Biochemist: The target is the divalent-cation tolerance protein CutA from Crateriforma, possibly just one domain of it: MNNSVAAMVQVVTTVETSEQSEQLAGQLLDARLAACIQVDGPIRSHYVWKETRQSANEYRLVIKTRSELTESLVRRLSEIHPYETPEILVTPVIWAAKDYLAWVREQTDGA

The starting binder is a nanobody, numbered sequentially along its chain: QVQLVETGGGLVQAGGSLRLSCATSGFISSLPNDGWYRQAPGKERELVASINKNGVELYADSVKGRFTISRDNAKNTISLEMNSLKPDDTAVYYCNIREDRKPLEHNWGQGTQVTVSS

Modelled complex:
């Protein structure tokens, strides 16, 4: 495996409401920090917070962008995110179809 | 346990202004997900405005440019300044001040009625 950086990344975050997911998606696309954002929900989250079992509905955003924008995207997400401790996870994409990757780069040109 | 008291509602003519206030009897964490919601008769409760830990404000499209949310952590209050009110803004308005990580089930107060006559 060579040591080159993956060409694109997939970033996952969650929010409480559909309205929040639409607002985040719009802001990131307007800033050209992402090429495509898929919103899924409602999903059911289960976790422990301050020693109490919690569960709630959430909406998940799956964000597609080029790897060079990872720091900028994460910074903007952290700034605008409604949660105090948001889930923001970055996964390298080990393979993408050539035409899809070209489209991703075109949509994020000028970020 | 945090108790929420919404005040400032009332009857106002279209084009008028109101300022809602939400006070809490408990602690407010420095950066909770604070917000104002509203529910008109026969409709689902909707987010109107929110302010996050970094002070970033978010508004429903229907109220952008007319409403302003603000937070005063020293007084444990959040406020909603409502200008250019329209009959469609008629609803019960609720605040929510979260001390914990979202998403949690919301604890709602009784709300404050806003009625906008034409």
């Amino acid at each position: 495996m060579n040591n080159s950086v993956a060409a694109m990344v997939q970033v996952v975050t969650t929010v409480e409401t559909s309205e929040q997911s639409e607002q985040l998606a719009g802001q990131l696309l307007d800033a050209r920090l992402a090429a495509c954002i898929q919103v899924d929900g409602p999903i059911r989250s289960h976790y422990v917070w301050k020693e109490t079992r919690q569960s709630a509905n959430e909406y998940r955003l799956v964000i597609k962008t080029r790897s060079e924008l990872t720091e900028s995207l994460v910074r903007r997400l952290s700034e605008i995110h409604p949660y105090e401790t948001p889930e923001i996870l970055v996964t390298p994409v080990i393979w993408a179809a050539k035409d899809y990757l070209a489209w991703v780069r075109e949509q994020t040109d000028g970020a | 346990q945090v108790q929420l008291v919404e005040t400032g509602g009332g009857l106002v003519q279209a084009g008028g202004s109101l300022r809602l206030s939400c006070a809490t009897s408990g602690f407010i964490s420095s950066l909770p997900n604070d917000g104002w919601y509203r529910q008109a008769p026969g409709k689902e409760r909707e987010l109107v405005a929110s302010i996050n830990k970094n002070g970033v404000e978010l508004y429903a499209d229907s109220v952008k440019g007319r409403f302003t949310i603000s937070r005063d952590n020293a007084k444990n209050t959040i406020s909603l300044e409502m200008n250019s009110l329209k009959p469609d803004d008629t609803a019960v308005y609720y605040c929510n001040i979260r001390e914990d990580r979202k998403p949690l089930e919301h604890n709602w107060g009784q709300g404050t009625q806003v009625t906008v006559s034409s």

What is the site like?

Structural biologist: It spans helices around target residues 19–27 and 76–80, strands including Y47 and W49, and loops including E16 and P82–T85. Acidic, polar and hydrophobic side chains lie close together. All structures and binding outcomes here are predictions from modelled interfaces, not measurements. Each round changes the best binder so far, called the reference. Initially that is the starting nanobody, which has no reliable pose on the target.

Biochemist: Round one is R101P/L104R, both in CDR3. Is this version predicted to bind better than the reference?

Structural biologist: No, they're on par. The loop gains a rigid proline and its arginine moves along, but neither version docks convincingly. The reference stays.

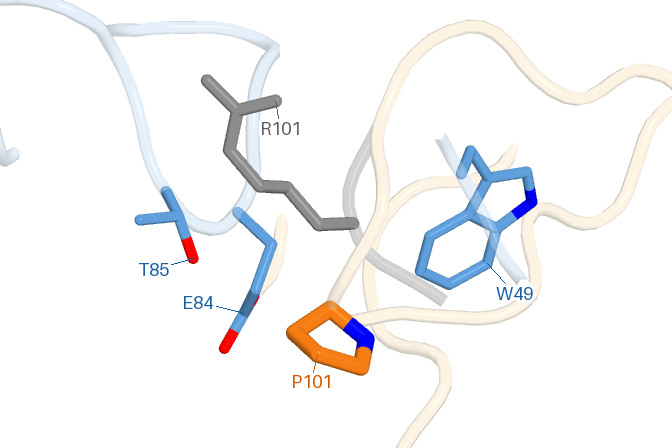
R101P near target W49, E84 and T85, old binder laid onto the new pose; in close-ups, old side chains are gray, new ones orange and target residues blue. These views use one predicted model apiece and draw its polar contacts as dashes; the text follows the consensus of the predictions, so the two can differ.

Biochemist: Would I regret ordering L31W, in CDR1?

Structural biologist: Not really; predicted binding is about the same. The leucine has no dependable placement, and the larger tryptophan only grazes target E84, apparently too little to matter. It isn't kept.

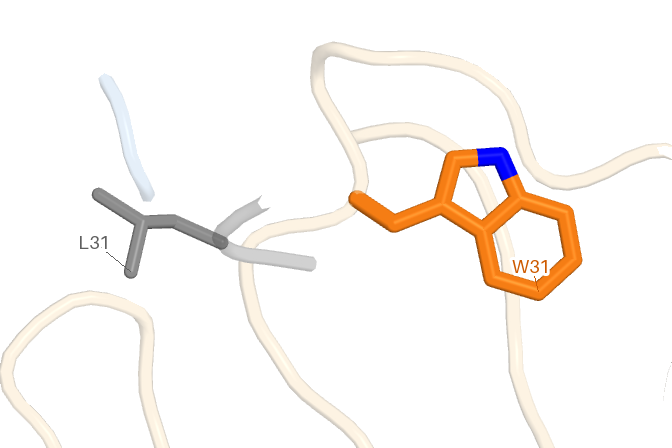
L31W, old binder laid onto the new pose, with no target residue close enough to draw.

Biochemist: Does L31Y/L104F compromise binding?

Structural biologist: Yes, the prediction worsens. Aromatic rings in CDR1 and CDR3 offer more surface to bury, but there is no settled pose before or after, so contacts can't explain the drop.

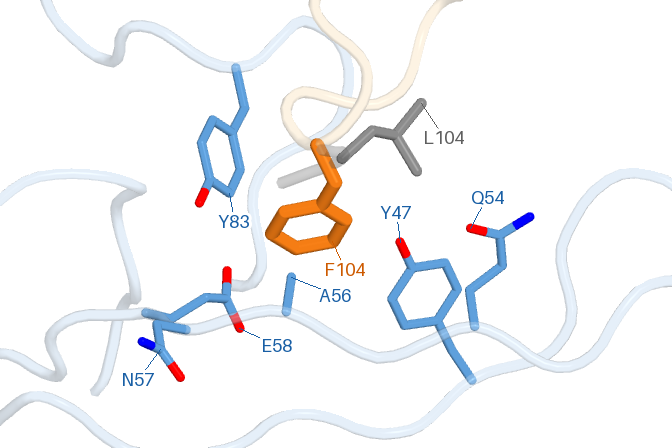
L104F with target Y47, Q54, A56 and Y83.

Biochemist: Does V56L/Y59H/R101T/L104Q make a better or a worse binder?

Structural biologist: A worse one, as modelled. The CDR2 region gets a larger aliphatic residue and a smaller ring, while CDR3 loses a charge and a hydrophobic side chain. Docking remains uncertain, and no single change can be blamed.

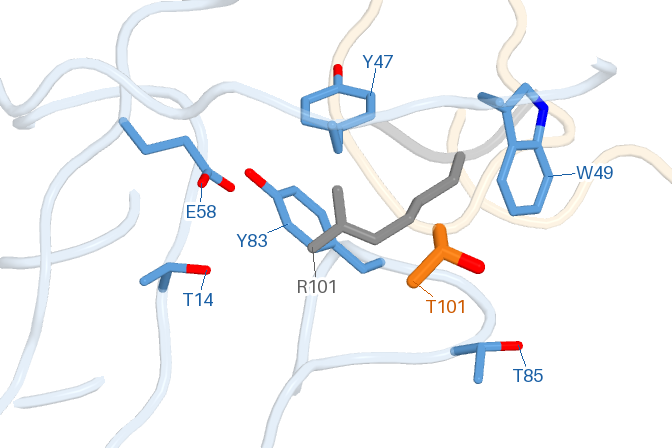
R101T with target Y47, W49, Y83 and T85.

Biochemist: Does Y59G/K102R/L104W improve binding?

Structural biologist: No, it's predicted to bind worse. Glycine strips a ring from CDR2, and both CDR3 side chains grow. Neither binder finds a trustworthy position, so the cause is open.

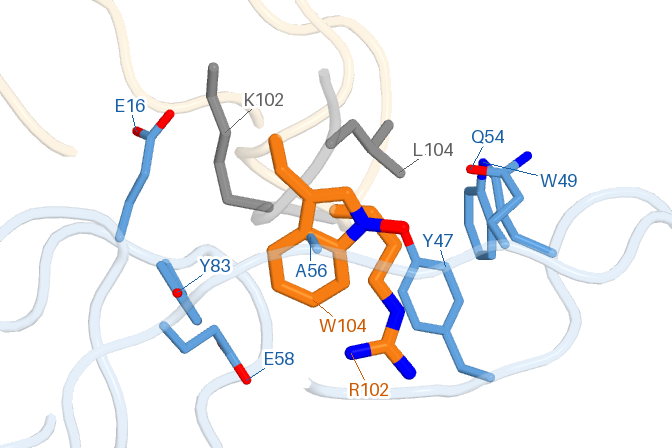
K102R and L104W with target E16, Y47, W49 and E58.

Biochemist: Is the L58V/R101S version a better binder than the reference?

Structural biologist: No, it's a poorer one in the prediction. Both side chains shrink, one in CDR2 and one in CDR3, and no dependable interface appears.

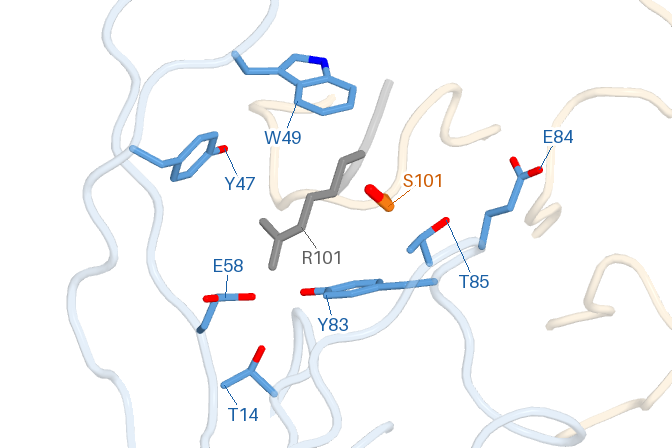
R101S with target Y47, W49, Y83 and T85.

Biochemist: Is N54Q/E99Q/K102R/P103Y something I'd regret ordering?

Structural biologist: Probably; computed binding gets worse. A CDR2 amide lengthens, while CDR3 loses an acid, trades lysine for arginine and gives up a proline. That could loosen the loop, but no reliable structure supports the idea.

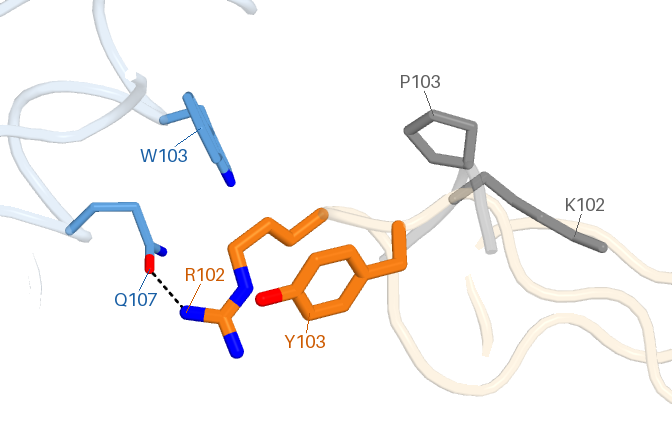
P103Y and K102R near target W103 and Q107, old binder laid onto the new pose.

Biochemist: Does N33K/N52W/E105H/H106Y compromise binding?

Structural biologist: Yes, according to the prediction. It adds positive charge and aromatic bulk, with changes in all three CDRs, yet the binder's placement stays unresolved.

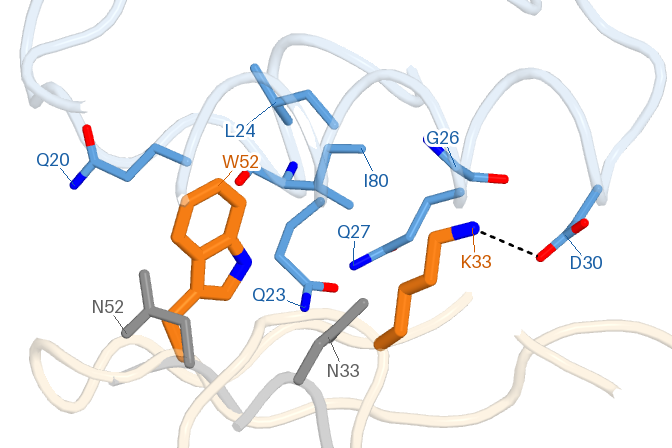
N52W and N33K near target Q20, Q23, Q27 and I80, old binder laid onto the new pose.

Biochemist: Which way does L31W/L58R move the binder?

Structural biologist: Toward weaker predicted binding. L31W alone is neutral, so suspicion falls on the charged arginine at CDR2 position 58, or on the pairing. No credible pose is available to show why.

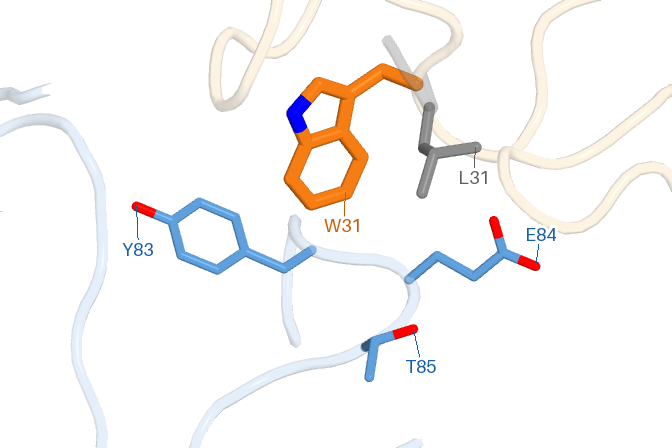
L31W near target Y83, E84 and T85, old binder laid onto the new pose.

Biochemist: Does V56M/D100N/R101K/E105Q make it bind better?

Structural biologist: No, it's expected to bind worse. Methionine enters CDR2, and CDR3 swaps its arginine for lysine and two acids for amides. Shedding negative charge might seem to suit a glutamate-rich site, but this combination still doesn't dock clearly.

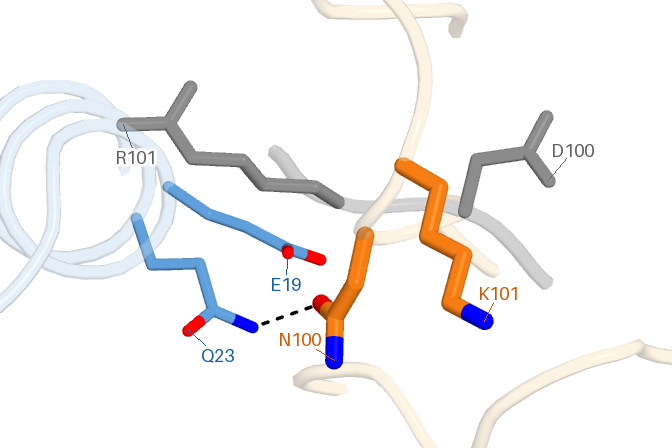
R101K and D100N near target E19 and Q23, old binder laid onto the new pose.

Biochemist: Does the N33L/P103N/L104V version beat the reference?

Structural biologist: No, they're predicted to be on par. CDR1 becomes more hydrophobic, and CDR3 more flexible and polar. Neither has contacts firm enough to interpret, so the starting nanobody remains the reference.

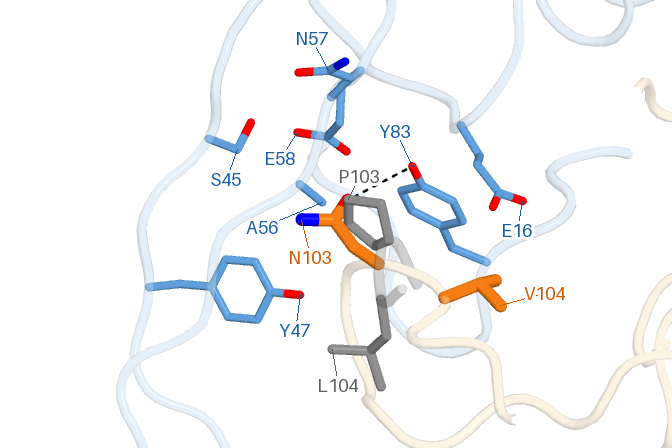
P103N and L104V with target E16, Y47, A56 and Y83.

Biochemist: Would I regret ordering N52D/P103T/L104I?

Structural biologist: Probably; modelled binding declines. CDR2 gains an acid, and CDR3 gains two beta-branched residues, which favor an extended backbone. With the pose undetermined, I can't say which matters.

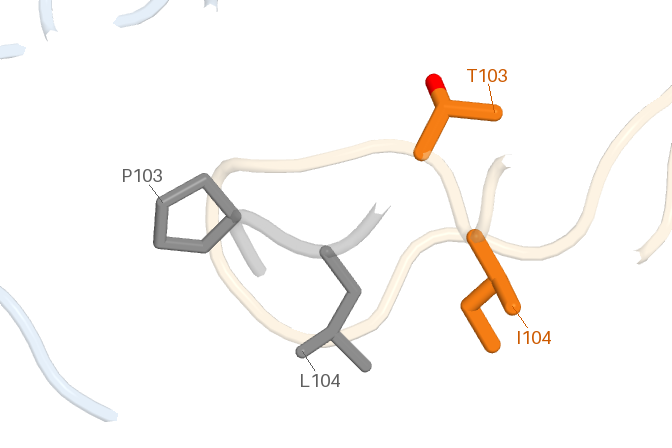
P103T and L104I, old binder laid onto the new pose, with no target residue close enough to draw.

Biochemist: Does K53S/L58D/L104F cost any binding?

Structural biologist: Yes, the prediction says so. CDR3 gains a ring and CDR2 becomes more negative, which might sit badly with the target's glutamates. That is only an inference from charge, since no stable placement emerges.

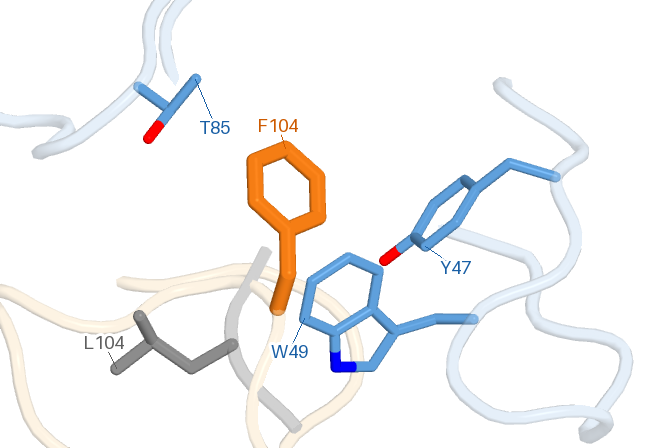
L104F near target Y47, W49 and T85, old binder laid onto the new pose.

Biochemist: Is the binder better or worse with N33F/D100Q/R101E/K102D?

Structural biologist: Worse, as computed. CDR1 gains a ring, and CDR3 loses an aspartate but turns two basic residues acidic. Repulsion is again plausible, though there is no defined interface to check.

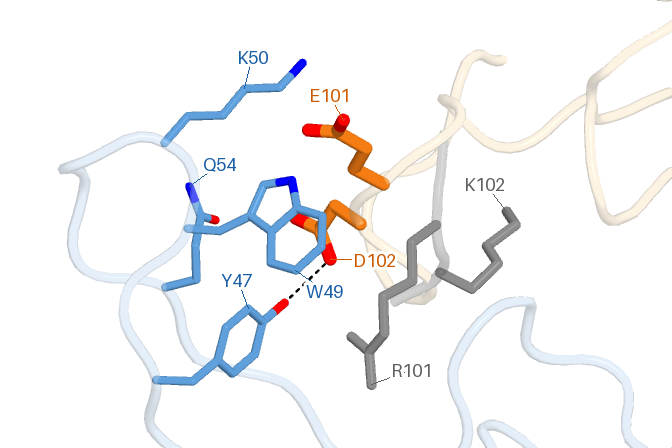
K102D and R101E near target Y47, W49, K50 and Q54, old binder laid onto the new pose.

Biochemist: Does L31I/N52D/N54D/K102R raise binding?

Structural biologist: No, predicted binding falls. The CDR1 and CDR3 changes are conservative, while two CDR2 asparagines become acids and lose their side-chain hydrogen-bond donors. The docking is too uncertain to assign a cause.

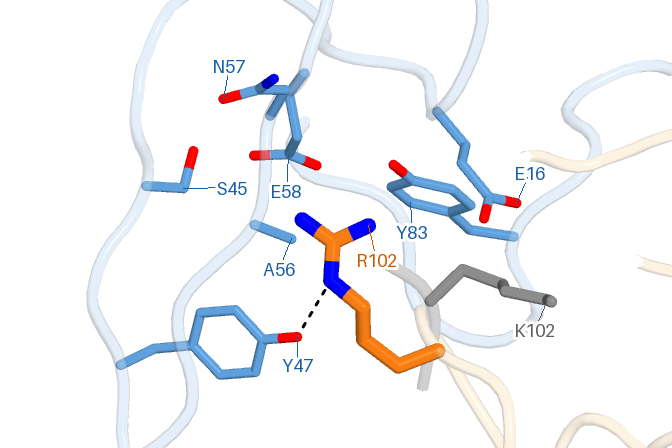
K102R with target E16, S45, Y47 and E58.

Biochemist: Is the V56F/L58M/R98K/R101P version a better binder than the reference?

Structural biologist: Yes, it's predicted to be better, and it becomes the reference. Where the old residues had no reliable placement, there is now a defined interface. In CDR2, F56 rests against target I80, and M58 lies among target Q20, Q23, L24 and P82. In CDR3, K98 forms a salt bridge with target E16, and P101 sits against target W49.

A phenyl ring and a flexible methionine plausibly suit the nonpolar patch beside the helices, and proline often stacks well on tryptophan. None can take sole credit, and R101P brought no gain when paired with L104R.

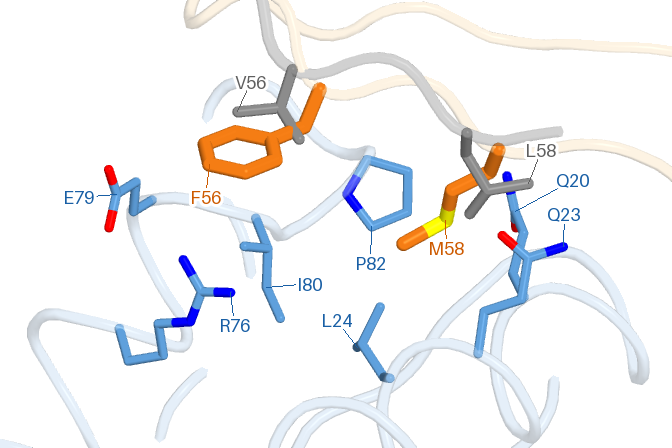
L58M and V56F with target Q20, Q23, L24, I80 and P82.

Biochemist: Would I regret ordering N33L on this reference?

Structural biologist: No, it improves predicted binding and is carried forward. Binder N33, in CDR1, only brushes target P82, Y83 and E84, and leucine makes no lasting contact, so contacts don't explain the gain. Perhaps it removes a poorly satisfied polar group or helps the loops settle. The same change showed no benefit alongside P103N/L104V on the undocked starting binder, so context seems to matter.

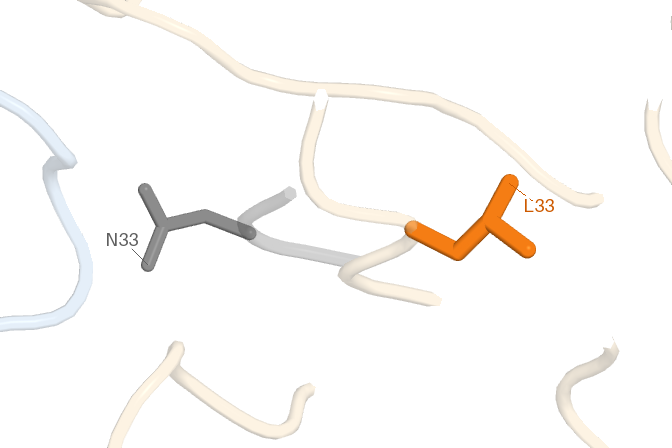
N33L, old binder laid onto the new pose, with no target residue close enough to draw.

Biochemist: Does L33Y/E57P/D100G compromise binding?

Structural biologist: No, it's a predicted improvement, and the new reference. None of the old residues touches the target steadily. Now Y33 hydrogen-bonds to target E16 and Q20 and lies against P82 and Y83. P57, in CDR2, makes a backbone hydrogen bond to target Q23, and G100, in CDR3, skims target W49 and T85.

Elsewhere, binder S50 gains a hydrogen bond to target Q20, binder N52 meets target P82, and binder P103 meets target E16. Removing two acids near an acidic surface may help, as may reshaping the loops, but these effects can't be separated.

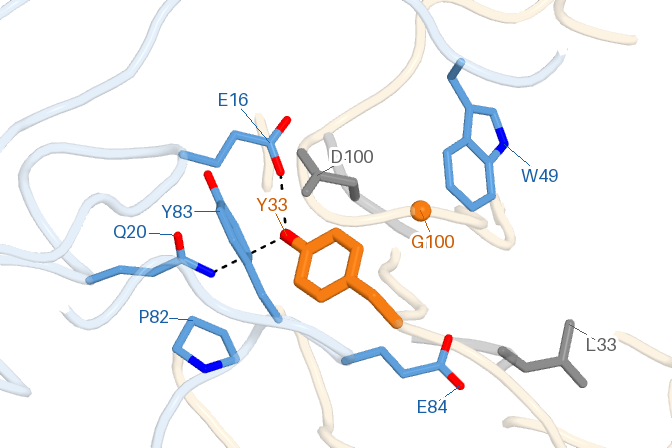
L33Y and D100G with target E16, Q20, W49, P82 and Y83, old binder laid onto the new pose.

Biochemist: Does Y33L/L104A make a better or a worse binder?

Structural biologist: A better one, as predicted, and both changes are kept. Returning to leucine gives up the tyrosine's hydrogen bonds and packing, so those are evidently dispensable here. In CDR3, L104 lies against target W49 and Q54, whereas A104 touches target Y47 and Q54, and binder K102 gains contact with target S45. The smaller side chain may let the loop fit closer to the strands, though neither change is isolated in this comparison.

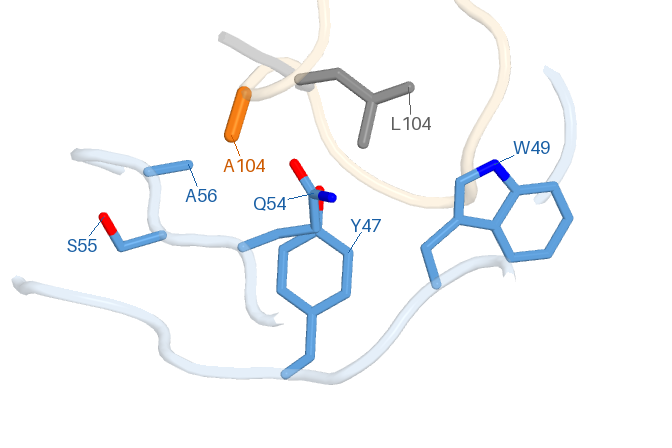
L104A with target Y47, W49, Q54, S55 and A56.

Biochemist: Which design is best overall?

Structural biologist: This last one, carrying N33L/V56F/E57P/L58M/R98K/D100G/R101P/L104A: QVQLVETGGGLVQAGGSLRLSCATSGFISSLPLDGWYRQAPGKERELVASINKNGFPMYADSVKGRFTISRDNAKNTISLEMNSLKPDDTAVYYCNIKEGPKPAEHNWGQGTQVTVSS

It is predicted to bind far better than the start, with moderate confidence in the interface.

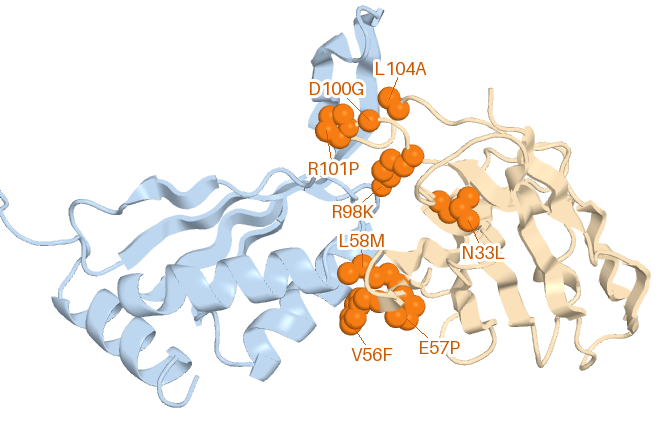
The whole final complex, target pale blue and binder pale orange, with side chains that differ from the start as orange spheres.

Biochemist: So what does this target want from a binder?

Structural biologist: The predictions favor two main contact areas. On the helical side, CDR2 supplies hydrophobic packing: an aromatic F56 against target Q27 and I80, and a pliable M58 against target Q20, Q23, L24 and P82. Small polar residues surround them. Binder S50 hydrogen-bonds to target Q20, binder N52 to the target backbone at E79 and H81, and binder N54 to the backbone at E79. From the framework, Y37 hydrogen-bonds to target E16 and L47 touches target T17.

On the strands, the predictions favor compact CDR3 residues: P101 against target Y47, W49 and T85, P103 against target E16, A56 and Y83, and A104 against target Y47 and Q54. Between the prolines, binder K102 forms salt bridges with target E58 and E87 and hydrogen bonds with T14 and the Y47 backbone. Binder E99 pairs with target K50, binder E105 hydrogen-bonds to target Q54, and binder K98 now lies against target Y83. Leucine is favored at binder position 33 despite having no steady contact.

Biochemist: And what should I avoid?

Structural biologist: The predictions disfavor charge at binder position 58, aromatic bulk at 104, and replacing N52, N54 or K102. Those warnings are tentative, because each comes from combined changes on a binder without a reliable pose. I would also avoid adding acids opposite the target's glutamates: framework D61 already sits near target E19 and E22, a possible repulsion that no round tests.